A surface that mixes proline rings and exposed backbone with charged side chains poses a double problem for a binder, which must cover the nonpolar groups without leaving the polar ones deprived of partners. The site studied here was such a surface, formed largely by loops of the glyceraldehyde dehydrogenase medium chain (CutB) of Sulfolobus acidocaldarius. All structures and effects on binding came from computational prediction, and none was measured.

The target sequence was: MYPPEFSYVRAESLQEALKFLEGNDNTRPLAGGQSLIPMLKLRVLSPDYILDINRLNELNYVKTSLNGVSIGALTRYHDILSNDIVKSKVPLMHHATRTIGDMQVRNMGTIGGAISNADPASDMPVVLTALNATIILSSASGSRSVKALDFFKGPFTTDTNKGELVTQIEVPVLDGYKTVYKKVVRRAGDYALASVALAIKLKGNEIEDIKLAYGGVHDKPFRAMEVEKNVIGKKLNDDLVKDIASKVSSQINPPSDHRGSSWYRREVVKVLTMKAFKEVA

The starting nanobody, numbered sequentially along its chain, was: QVQLVESGGGVVQPGRSLRLSCAASGFTFSDYHMGWYRQAPGKQRELVAWIYPSGGSTYYADSVKGRFTISRDNSKNTMYLQMNSLKPEDTAVYYCARGDWSLPDYFDYWGQGTQVTVSS

Folding the sequences together gives this model.
Amino acid sequence: MYPPEFSYVRAESLQEALKFLEGNDNTRPLAGGQSLIPMLKLRVLSPDYILDINRLNELNYVKTSLNGVSIGALTRYHDILSNDIVKSKVPLMHHATRTIGDMQVRNMGTIGGAISNADPASDMPVVLTALNATIILSSASGSRSVKALDFFKGPFTTDTNKGELVTQIEVPVLDGYKTVYKKVVRRAGDYALASVALAIKLKGNEIEDIKLAYGGVHDKPFRAMEVEKNVIGKKLNDDLVKDIASKVSSQINPPSDHRGSSWYRREVVKVLTMKAFKEVA
Amino acid sequence: QVQLVESGGGVVQPGRSLRLSCAASGFTFSDYHMGWYRQAPGKQRELVAWIYPSGGSTYYADSVKGRFTISRDNSKNTMYLQMNSLKPEDTAVYYCARGDWSLPDYFDYWGQGTQVTVSS
């Protein structure tokens, strides 16, 4: 028998949570409904405390901001999916949220919980990386911001320092972009074997700007920045899309596991890329 | 048959260094993340470090951060743990492990272990 050895603590306010984190090392915050850190992850990570922050209703909101949308870290996927501001101003996030599991997963999962967990195959980190969203980290002594491209550091690893919580996500509004999110799963409700987030702005058939990110196929969400730069100004056509798919497939580092081999994930990425571009053409 | 064979353990004085090796066979080593666990007498097995297939991402337990370095050589199918500034509390059997994130345990195979003893 291998039981976890941790204490469970519930915070009633943000100030209380931040003070607890400042004073107590080796504490893992819990955000989301029934989504406790898997028992094996606890044995792998061995935290002394689980700090439940689910009662911090001040972190549950969606608001417009000067140049984007501000989302509180405890905002649930269900609320993101049904939110008119997200639907109209951040359709990429709306589309990705629609692909997340069943209704129970959407009702219990939070955006802050998902990005703090940073599973390489998770949907929301891929979206935020494509948009290069700003992540707000709060501590007892203040707050700081980190771009999504700098926030995800590896599997289950983020730029969060001791005593910090993710409290808000700020997402840019991409006027004039067409967006799509696609993923392949082994079983319905599973995390992706591979996923793609695409935002593209076209002038006629010419690529004016493009944001292209992948999940499940790298140690962290993979932003295809070299490919993006090289296709600006080119005509979008089938030959270009095949070239993009080939280049991305050569640049990713997918693992092998029981869900799928590294080779299979590379092939899935090619197919997903072609399908994503077909939808926006 | 997946085989993970640790070596490089021994007895050393506090403050000294050791380098552990894990020779892997029976699978495509470069496709899998790998990790080191340790188990001290009377204690539960704990994660020490892990490394992504490409070698680009690493993780360290707080108790070893800054002192230990995990690395891999995919051309030799070998993972390493460089252990500097060793302390008596680092005394344990060290295990090589192969990662599989599709499993609840995140690791599916372990080696037999190599003993590290840090004492005066």
């Amino acid at each position: 028998m291998y039981p976890p050895e941790f204490s469970y603590v519930r915070a009633e306010s943000l100030q209380e949570a931040l003070k607890f984190l400042e004073g107590n090392d080796n504490t893992r915050p819990l955000a989301g409904g029934q989504s406790l850190i898997p028992m094996l992850k606890l044995r792998v990570l061995s935290p002394d405390y689980i700090l439940d922050i689910n009662r911090l209703n001040e972190l549950n909101y969606v608001k417009t901001s000067l140049n984007g949308v501000s989302i509180g870290a405890l905002t649930r996927y269900h609320d993101i999916l049904s939110n008119d501001i997200v639907k109209s101003k951040v359709p990429l996030m709306h589309h990705a949220t629609r692909t997340i599991g069943d209704m129970q997963v959407r009702n219990m999962g939070t955006i802050g919980g998902a990005i703090s967990n940073a599973d390489p195959a998770s949907d929301m980190p891929v979206v935020l990386t494509a948009l290069n969203a700003t992540i707000i980290l709060s501590s007892a002594s203040g707050s700081r911001s980190v771009k999504a491209l700098d926030f995800f550091k590896g599997p289950f690893t983020t730029d969060t320092n001791k005593g910090e919580l993710v409290t808000q996500i700020e997402v840019p509004v991409l006027d004039g972009y067409k967006t799509v999110y696609k993923k392949v799963v082994r079983r319905a409700g599973d995390y992706a074997l591979a996923s793609v987030a695409l935002a593209i702005k076209l002038k006629g058939n010419e690529i004016e700007d493009i944001k292209l990110a992948y999940g499940g196929v790298h140690d962290k969400p993979f932003r295809a920045m070299e490919v993006e730069k090289n296709v600006i100004g080119k005509k979008l056509n089938d030959d270009l899309v095949k070239d993009i798919a080939s280049k991305v497939s050569s640049q990713i580092n997918p693992p092998s596991d029981h869900r799928g081999s590294s080779w299979y994930r590379r092939e899935v990425v090619k197919v997903l890329t072609m399908k994503a571009f077909k939808e926006v053409a | 048959q997946v085989q993970l064979v640790e070596s490089g353990g021994g007895v050393v004085q506090p403050g000294r260094s050791l380098r552990l090796s894990c020779a892997a066979s029976g699978f495509t080593f470069s496709d899998y993340h790998m990790g080191w666990y340790r188990q001290a007498p009377g204690k539960q097995r704990e994660l020490v470090a892990w490394i992504y297939p490409s070698g680009g991402s690493t993780y360290y337990a707080d108790s070893v951060k800054g002192r230990f370095t995990i690395s891999r050589d995919n051309s030799k199918n070998t993972m390493y743990l460089q252990m500097n500034s060793l302390k008596p509390e680092d005394t344990a059997v060290y295990y090589c492990a192969r990662g599989d994130w599709s499993l609840p345990d995140y690791f599916d195979y372990w080696g037999q272990g190599t003993q590290v003893t840090v004492s005066s």

In the starting model, the nanobody's CDR1 lay against target Ser256, its CDR2 reached Pro155, His218, Asp219 and Asn253, and its CDR3 spanned Phe156 and the loop from Asp257 to Arg259. Each mutant was compared with the parent sequence, meaning the best design up to that point.

The first mutant was p.His33Tyr + p.Tyr59Trp + p.Trp101Leu. His33 had no stable partner, Tyr59 grazed target Leu45, and Trp101 rested on target Pro155 and Phe156. Predicted affinity was essentially unchanged, and the mutant was set aside. Tyr33 met target Pro155 and Pro255, Trp59 reached target Leu40 and Thr157, and Leu101 kept the tryptophan's partners. Binder Tyr52, however, lost its contact with Pro155 and its hydrogen bond to the His218 backbone, which may have offset the additions.

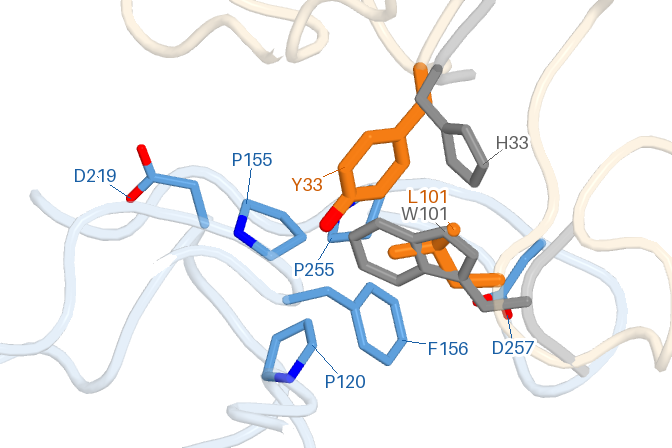
Mutations p.His33Tyr + p.Trp101Leu are shown near target Pro155, Phe156 and Pro255, with old side chains gray, new ones orange and target residues blue. Each close-up shows one of several predicted models, with close polar atoms joined by dashes; the text follows the consensus of the predictions, so the two can differ.

Next, p.His33Tyr alone replaced the unengaged histidine. The predicted effect was neutral, and the parent sequence stood. This tyrosine found no lasting partner either, suggesting that a larger ring here was insufficient by itself.

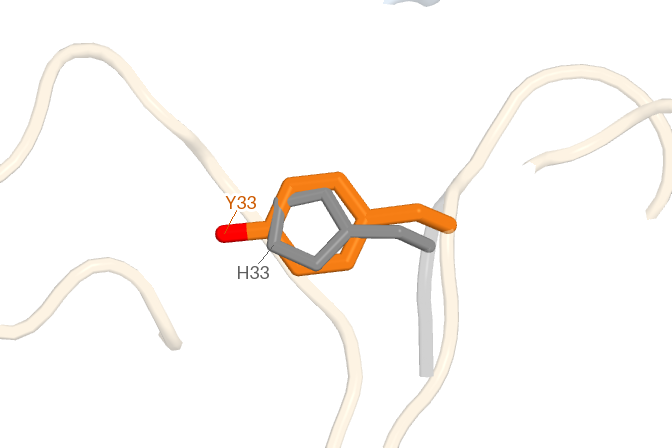
Mutation p.His33Tyr is shown, with no target residue near enough to draw.

In p.His33Tyr + p.Trp101Leu, the same histidine was replaced together with the tryptophan on target Pro155 and Phe156. A slight predicted gain made this the parent sequence. Tyr33 lay against target Pro155 and Pro255, and Leu101 against target Pro120 and Phe156. Aromatic rings stack well on proline, and the smaller residue at 101 probably gave the tyrosine room to do so. The first mutant differed only by Trp59, which had apparently cancelled this small benefit.

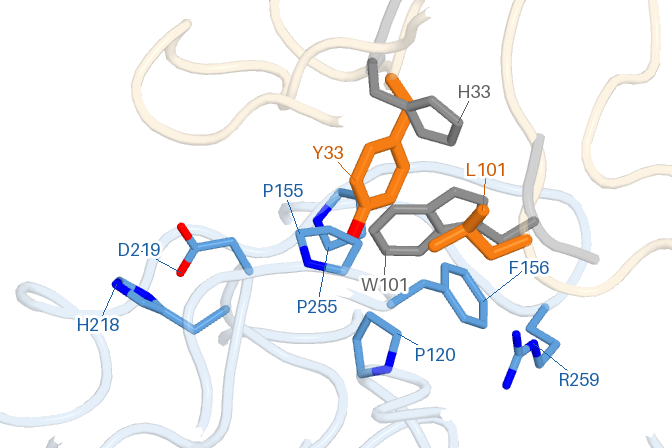
Mutations p.His33Tyr + p.Trp101Leu appear beside target Pro120, Pro155, Phe156 and Pro255.

The mutant p.Asp31Phe + p.Asp100His altered two acidic residues. Asp31 had hydrogen-bonded to target Ser256, and Asp100 to target His258, close to the like charge of target Asp257. The predicted loss was large, and the mutant was discarded. The nanobody could no longer be placed reliably, so new contacts could not be assigned. One or both aspartates may have anchored it to this loop.

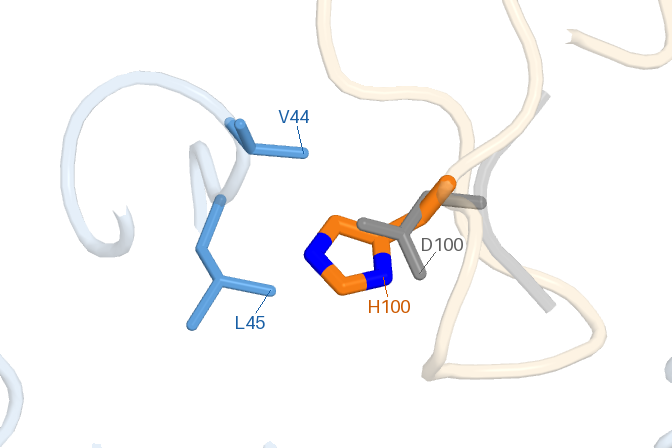
Mutation p.Asp100His is shown near target Val44 and Leu45, with the old binder superimposed on the new pose.

With p.Ser57Asn + p.Leu101Trp, the changes fell on a serine hydrogen-bonded to target Asp219 and the leucine beside target Pro120 and Phe156. Predicted binding was much weaker, and neither mutation was kept. Asn57 still bonded to Asp219, while Trp101 touched target Pro120 and Pro255 and left Phe156. Tyr33 and Trp101 had coexisted harmlessly in the second mutant, which implicated the asparagine, at least in this background, although its contacts did not reveal why.

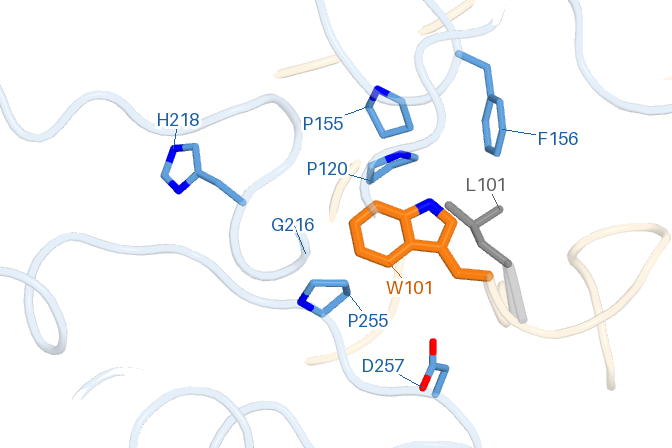
Mutation p.Leu101Trp is drawn among target Pro120, Pro155, Phe156 and Pro255.

Within CDR3, p.Ser102Thr + p.Tyr106Trp replaced a serine touching target Arg259 and a tyrosine lying on target Val44 and Phe156. Predicted affinity increased slightly, and both mutations were carried forward. Thr102 added contact with target Asp257 and a hydrogen bond to His258, while Trp106 extended to target Lys41 and Leu45. The broader indole plausibly covered this largely nonpolar patch better, but the two contributions were not separated.

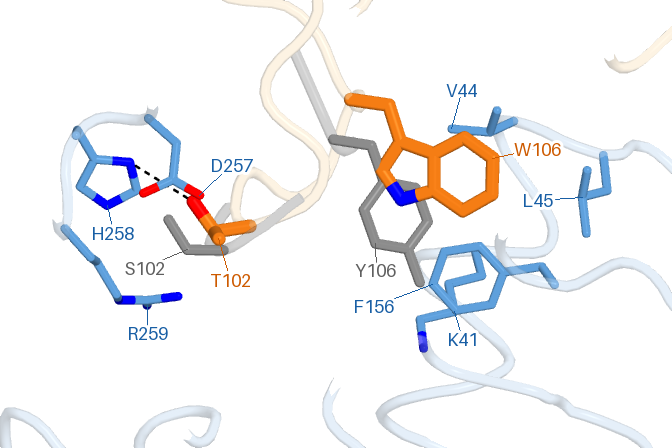
Mutations p.Ser102Thr + p.Tyr106Trp are shown with target Val44, Leu45, Phe156 and Asp257 to Arg259.

The pair p.Leu101Phe + p.Thr102Asn changed the leucine, now on target Pro155 and Phe156, and the threonine beside target Asp257 to Arg259. There was no appreciable predicted gain or loss, so the parent sequence remained. Phe101 kept the same partners, and Asn102 hydrogen-bonded to Asp257 and Arg259. Such bonds may only have repaid the cost of displacing water.

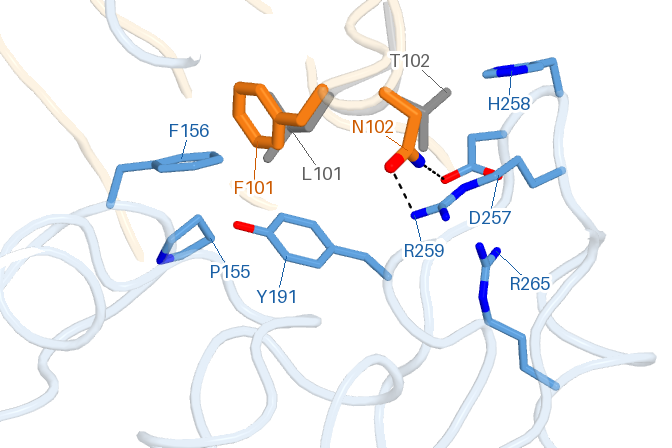
Mutations p.Leu101Phe + p.Thr102Asn appear with target Pro155, Phe156 and Asp257 to Arg259.

In p.Ser57Thr + p.Thr102Ser, the outgoing serine had bonded to target Asp219 and the Lys153 backbone, and the outgoing threonine to target His258. Predicted binding stayed about level, and the mutant was not adopted. The nanobody shifted on the target, with Thr57 retaining the Asp219 bond and touching Pro155, and Ser102 bonding to Arg259. Either small hydroxyl residue seemed acceptable at these positions.

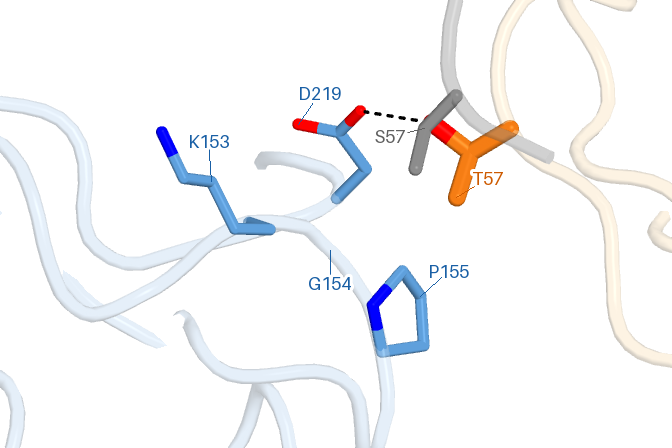
Mutation p.Ser57Thr is shown beside target Lys153, Gly154, Pro155 and Asp219.

On its own, p.Leu101Phe again replaced the leucine on target Pro155 and Phe156. The predicted effect was slightly positive, and Phe101 entered the parent sequence. It lay against Phe156, perhaps supplying aromatic contact without the bulk of tryptophan. By comparison, Asn102 appeared to have masked this modest advantage earlier.

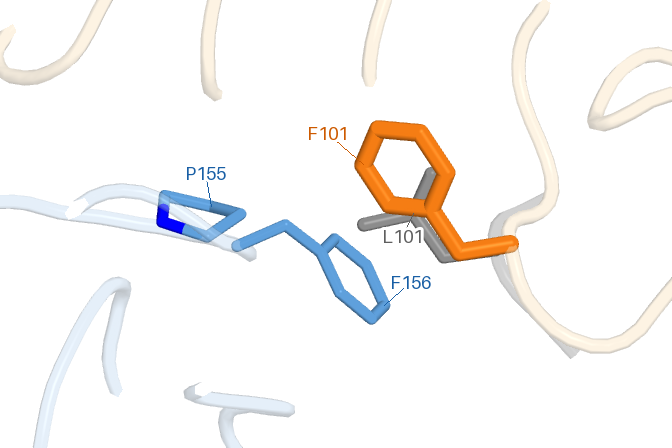
Mutation p.Leu101Phe is drawn with target Pro155 and Phe156.

The mutant p.Trp50Tyr + p.Thr102Ser exchanged a tryptophan covering target Pro155 and Phe156 and the threonine against target Asp257 and Arg259. Predicted affinity hardly moved, and neither change was retained. Tyr50 gave up Phe156 but still touched Pro155 and bonded to its backbone, while Ser102 bonded to target His258. The polar gains may have balanced the reduced packing.

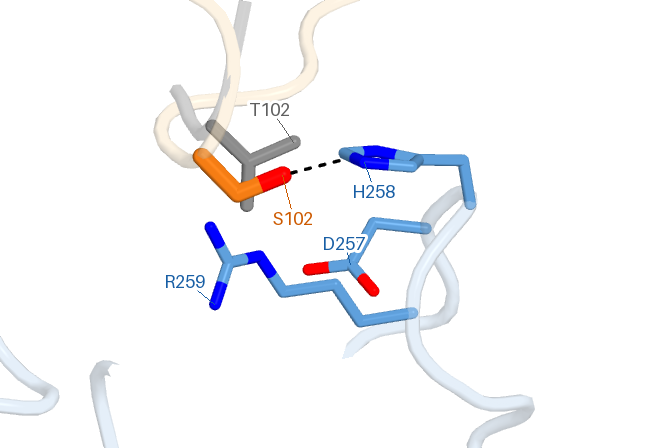
Mutation p.Thr102Ser appears beside target Asp257, His258 and Arg259.

In CDR2, p.Ser54Lys replaced a serine adjoining target Asn253. Predicted binding was clearly stronger, and the mutant became the parent sequence. Lys54 still touched Asn253 and sat near target Arg266, a nominally repulsive neighbour. Its longer chain might have fitted more closely against the asparagine, but the contacts did not explain the gain.

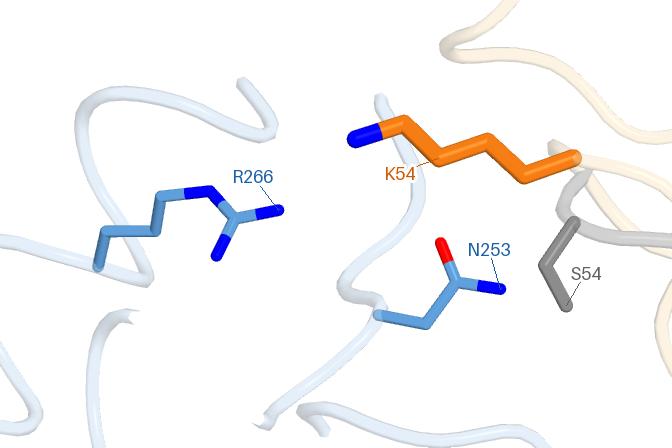
Mutation p.Ser54Lys is shown with target Asn253 and Arg266.

The mutation p.Trp50Leu removed the indole resting on target Pro155. Predicted affinity decreased, so the tryptophan stayed. Leu50 still reached the proline, but binder Tyr52 lost its hydrogen bonds to the backbone of target His218 and Asp219, bonding to the histidine side chain instead. Since tyrosine had been tolerated at 50, an aromatic ring there probably helped to position Tyr52.

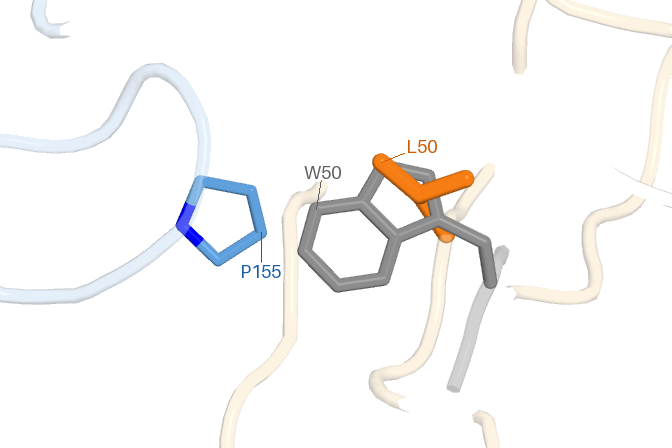
Mutation p.Trp50Leu is drawn next to target Pro155.

The triple mutant p.Lys54Arg + p.Thr102Ser + p.Leu103Phe altered the lysine by target Asn253, the threonine by target Asp257 and Arg259, and a leucine on target His258. Its predicted effect was negligible, and it was set aside. Arg54 hydrogen-bonded to target Asn253, Ser262 and the Pro254 backbone, while Ser102 and Phe103 both engaged His258. The added bonds possibly just replaced those to water.

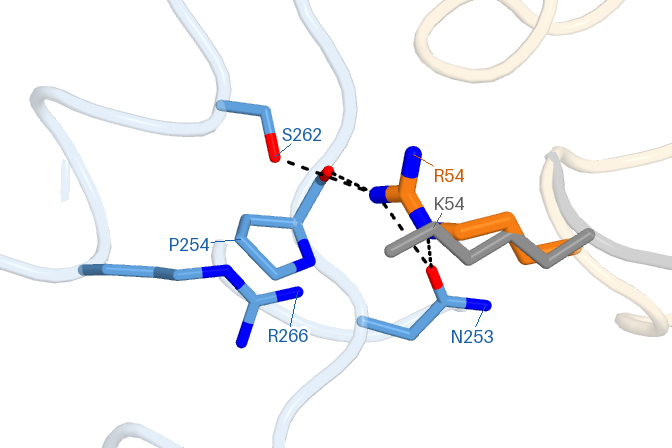
Mutation p.Lys54Arg appears among target Asn253, Pro254, Ser262 and Arg266.

With p.Tyr33Phe, the ring against target Pro155 and Pro255 lost its hydroxyl. Predicted binding was much the same, and tyrosine was retained. Phe33 had no persistent target contact, while the nanobody framework gained contacts with target Tyr2 and Pro3. Either these compensated or the tyrosine's proline contacts contributed little.

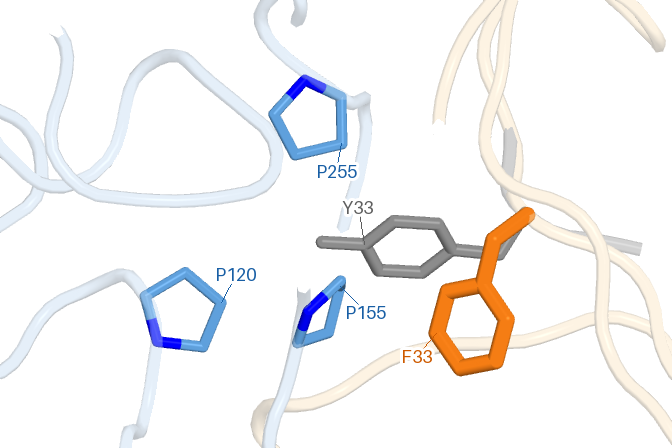
Mutation p.Tyr33Phe is shown with target Pro120, Pro155 and Pro255.

In p.Asp31Glu + p.Lys54Arg + p.Thr102Ser, the aspartate had contacted target Ser256 and Ser262, the lysine Asn253, and the threonine Asp257 and Arg259. No real change in predicted affinity followed, and the parent sequence stood. Glu31 preserved the backbone pairing with Ser256 and also bonded to that residue through a side chain, Arg54 stayed against Asn253, and Ser102 bonded to target His258. These conservative exchanges presumably kept the chemistry that mattered.

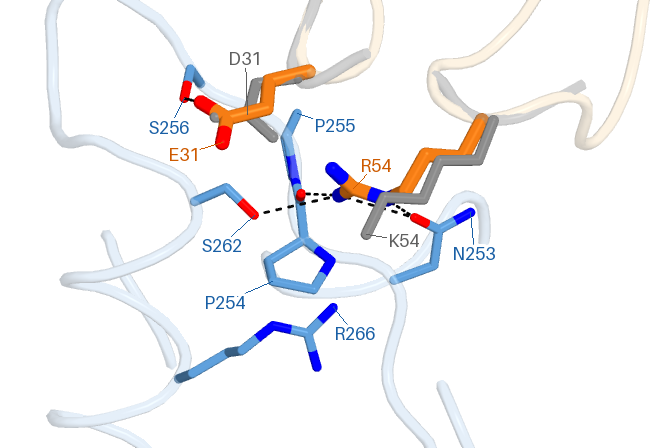
Mutations p.Asp31Glu + p.Lys54Arg are drawn with target Asn253, Ser256, Ser262 and Arg266.

The best design overall was therefore p.His33Tyr + p.Ser54Lys + p.Trp101Phe + p.Ser102Thr + p.Tyr106Trp. Its predicted binding was far stronger than that of the starting nanobody, and its interface was modelled with moderate confidence.

Its sequence was: QVQLVESGGGVVQPGRSLRLSCAASGFTFSDYYMGWYRQAPGKQRELVAWIYPKGGSTYYADSVKGRFTISRDNSKNTMYLQMNSLKPEDTAVYYCARGDFTLPDWFDYWGQGTQVTVSS

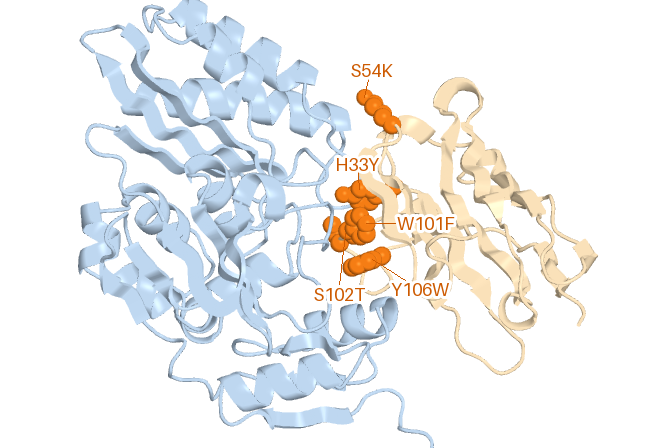
The final complex is shown with the target pale blue, the binder pale orange and the side chains that differ from the start as orange spheres.

Taken together, the predictions favored aromatic cover for the target's nonpolar groups: tryptophan or tyrosine at binder position 50 against Pro155, phenylalanine at 101 against Phe156, and tryptophan at 106, tested only alongside Thr102, over Val44 and Leu45. Position 33 accepted tyrosine or phenylalanine. Around this core, binder Tyr52, which was never varied, hydrogen-bonded to the target backbone. The favored polar residues were an acid at 31, aspartate at 100 beside target His258, small hydroxyl side chains at 57 and 102, and a long basic side chain at 54 beside target Asn253. The predictions argued against leucine at 50, asparagine at 57 combined with tryptophan at 101, and phenylalanine at 31 combined with histidine at 100. Neither adding hydrogen bonds nor avoiding like charges was a reliable route to a predicted gain.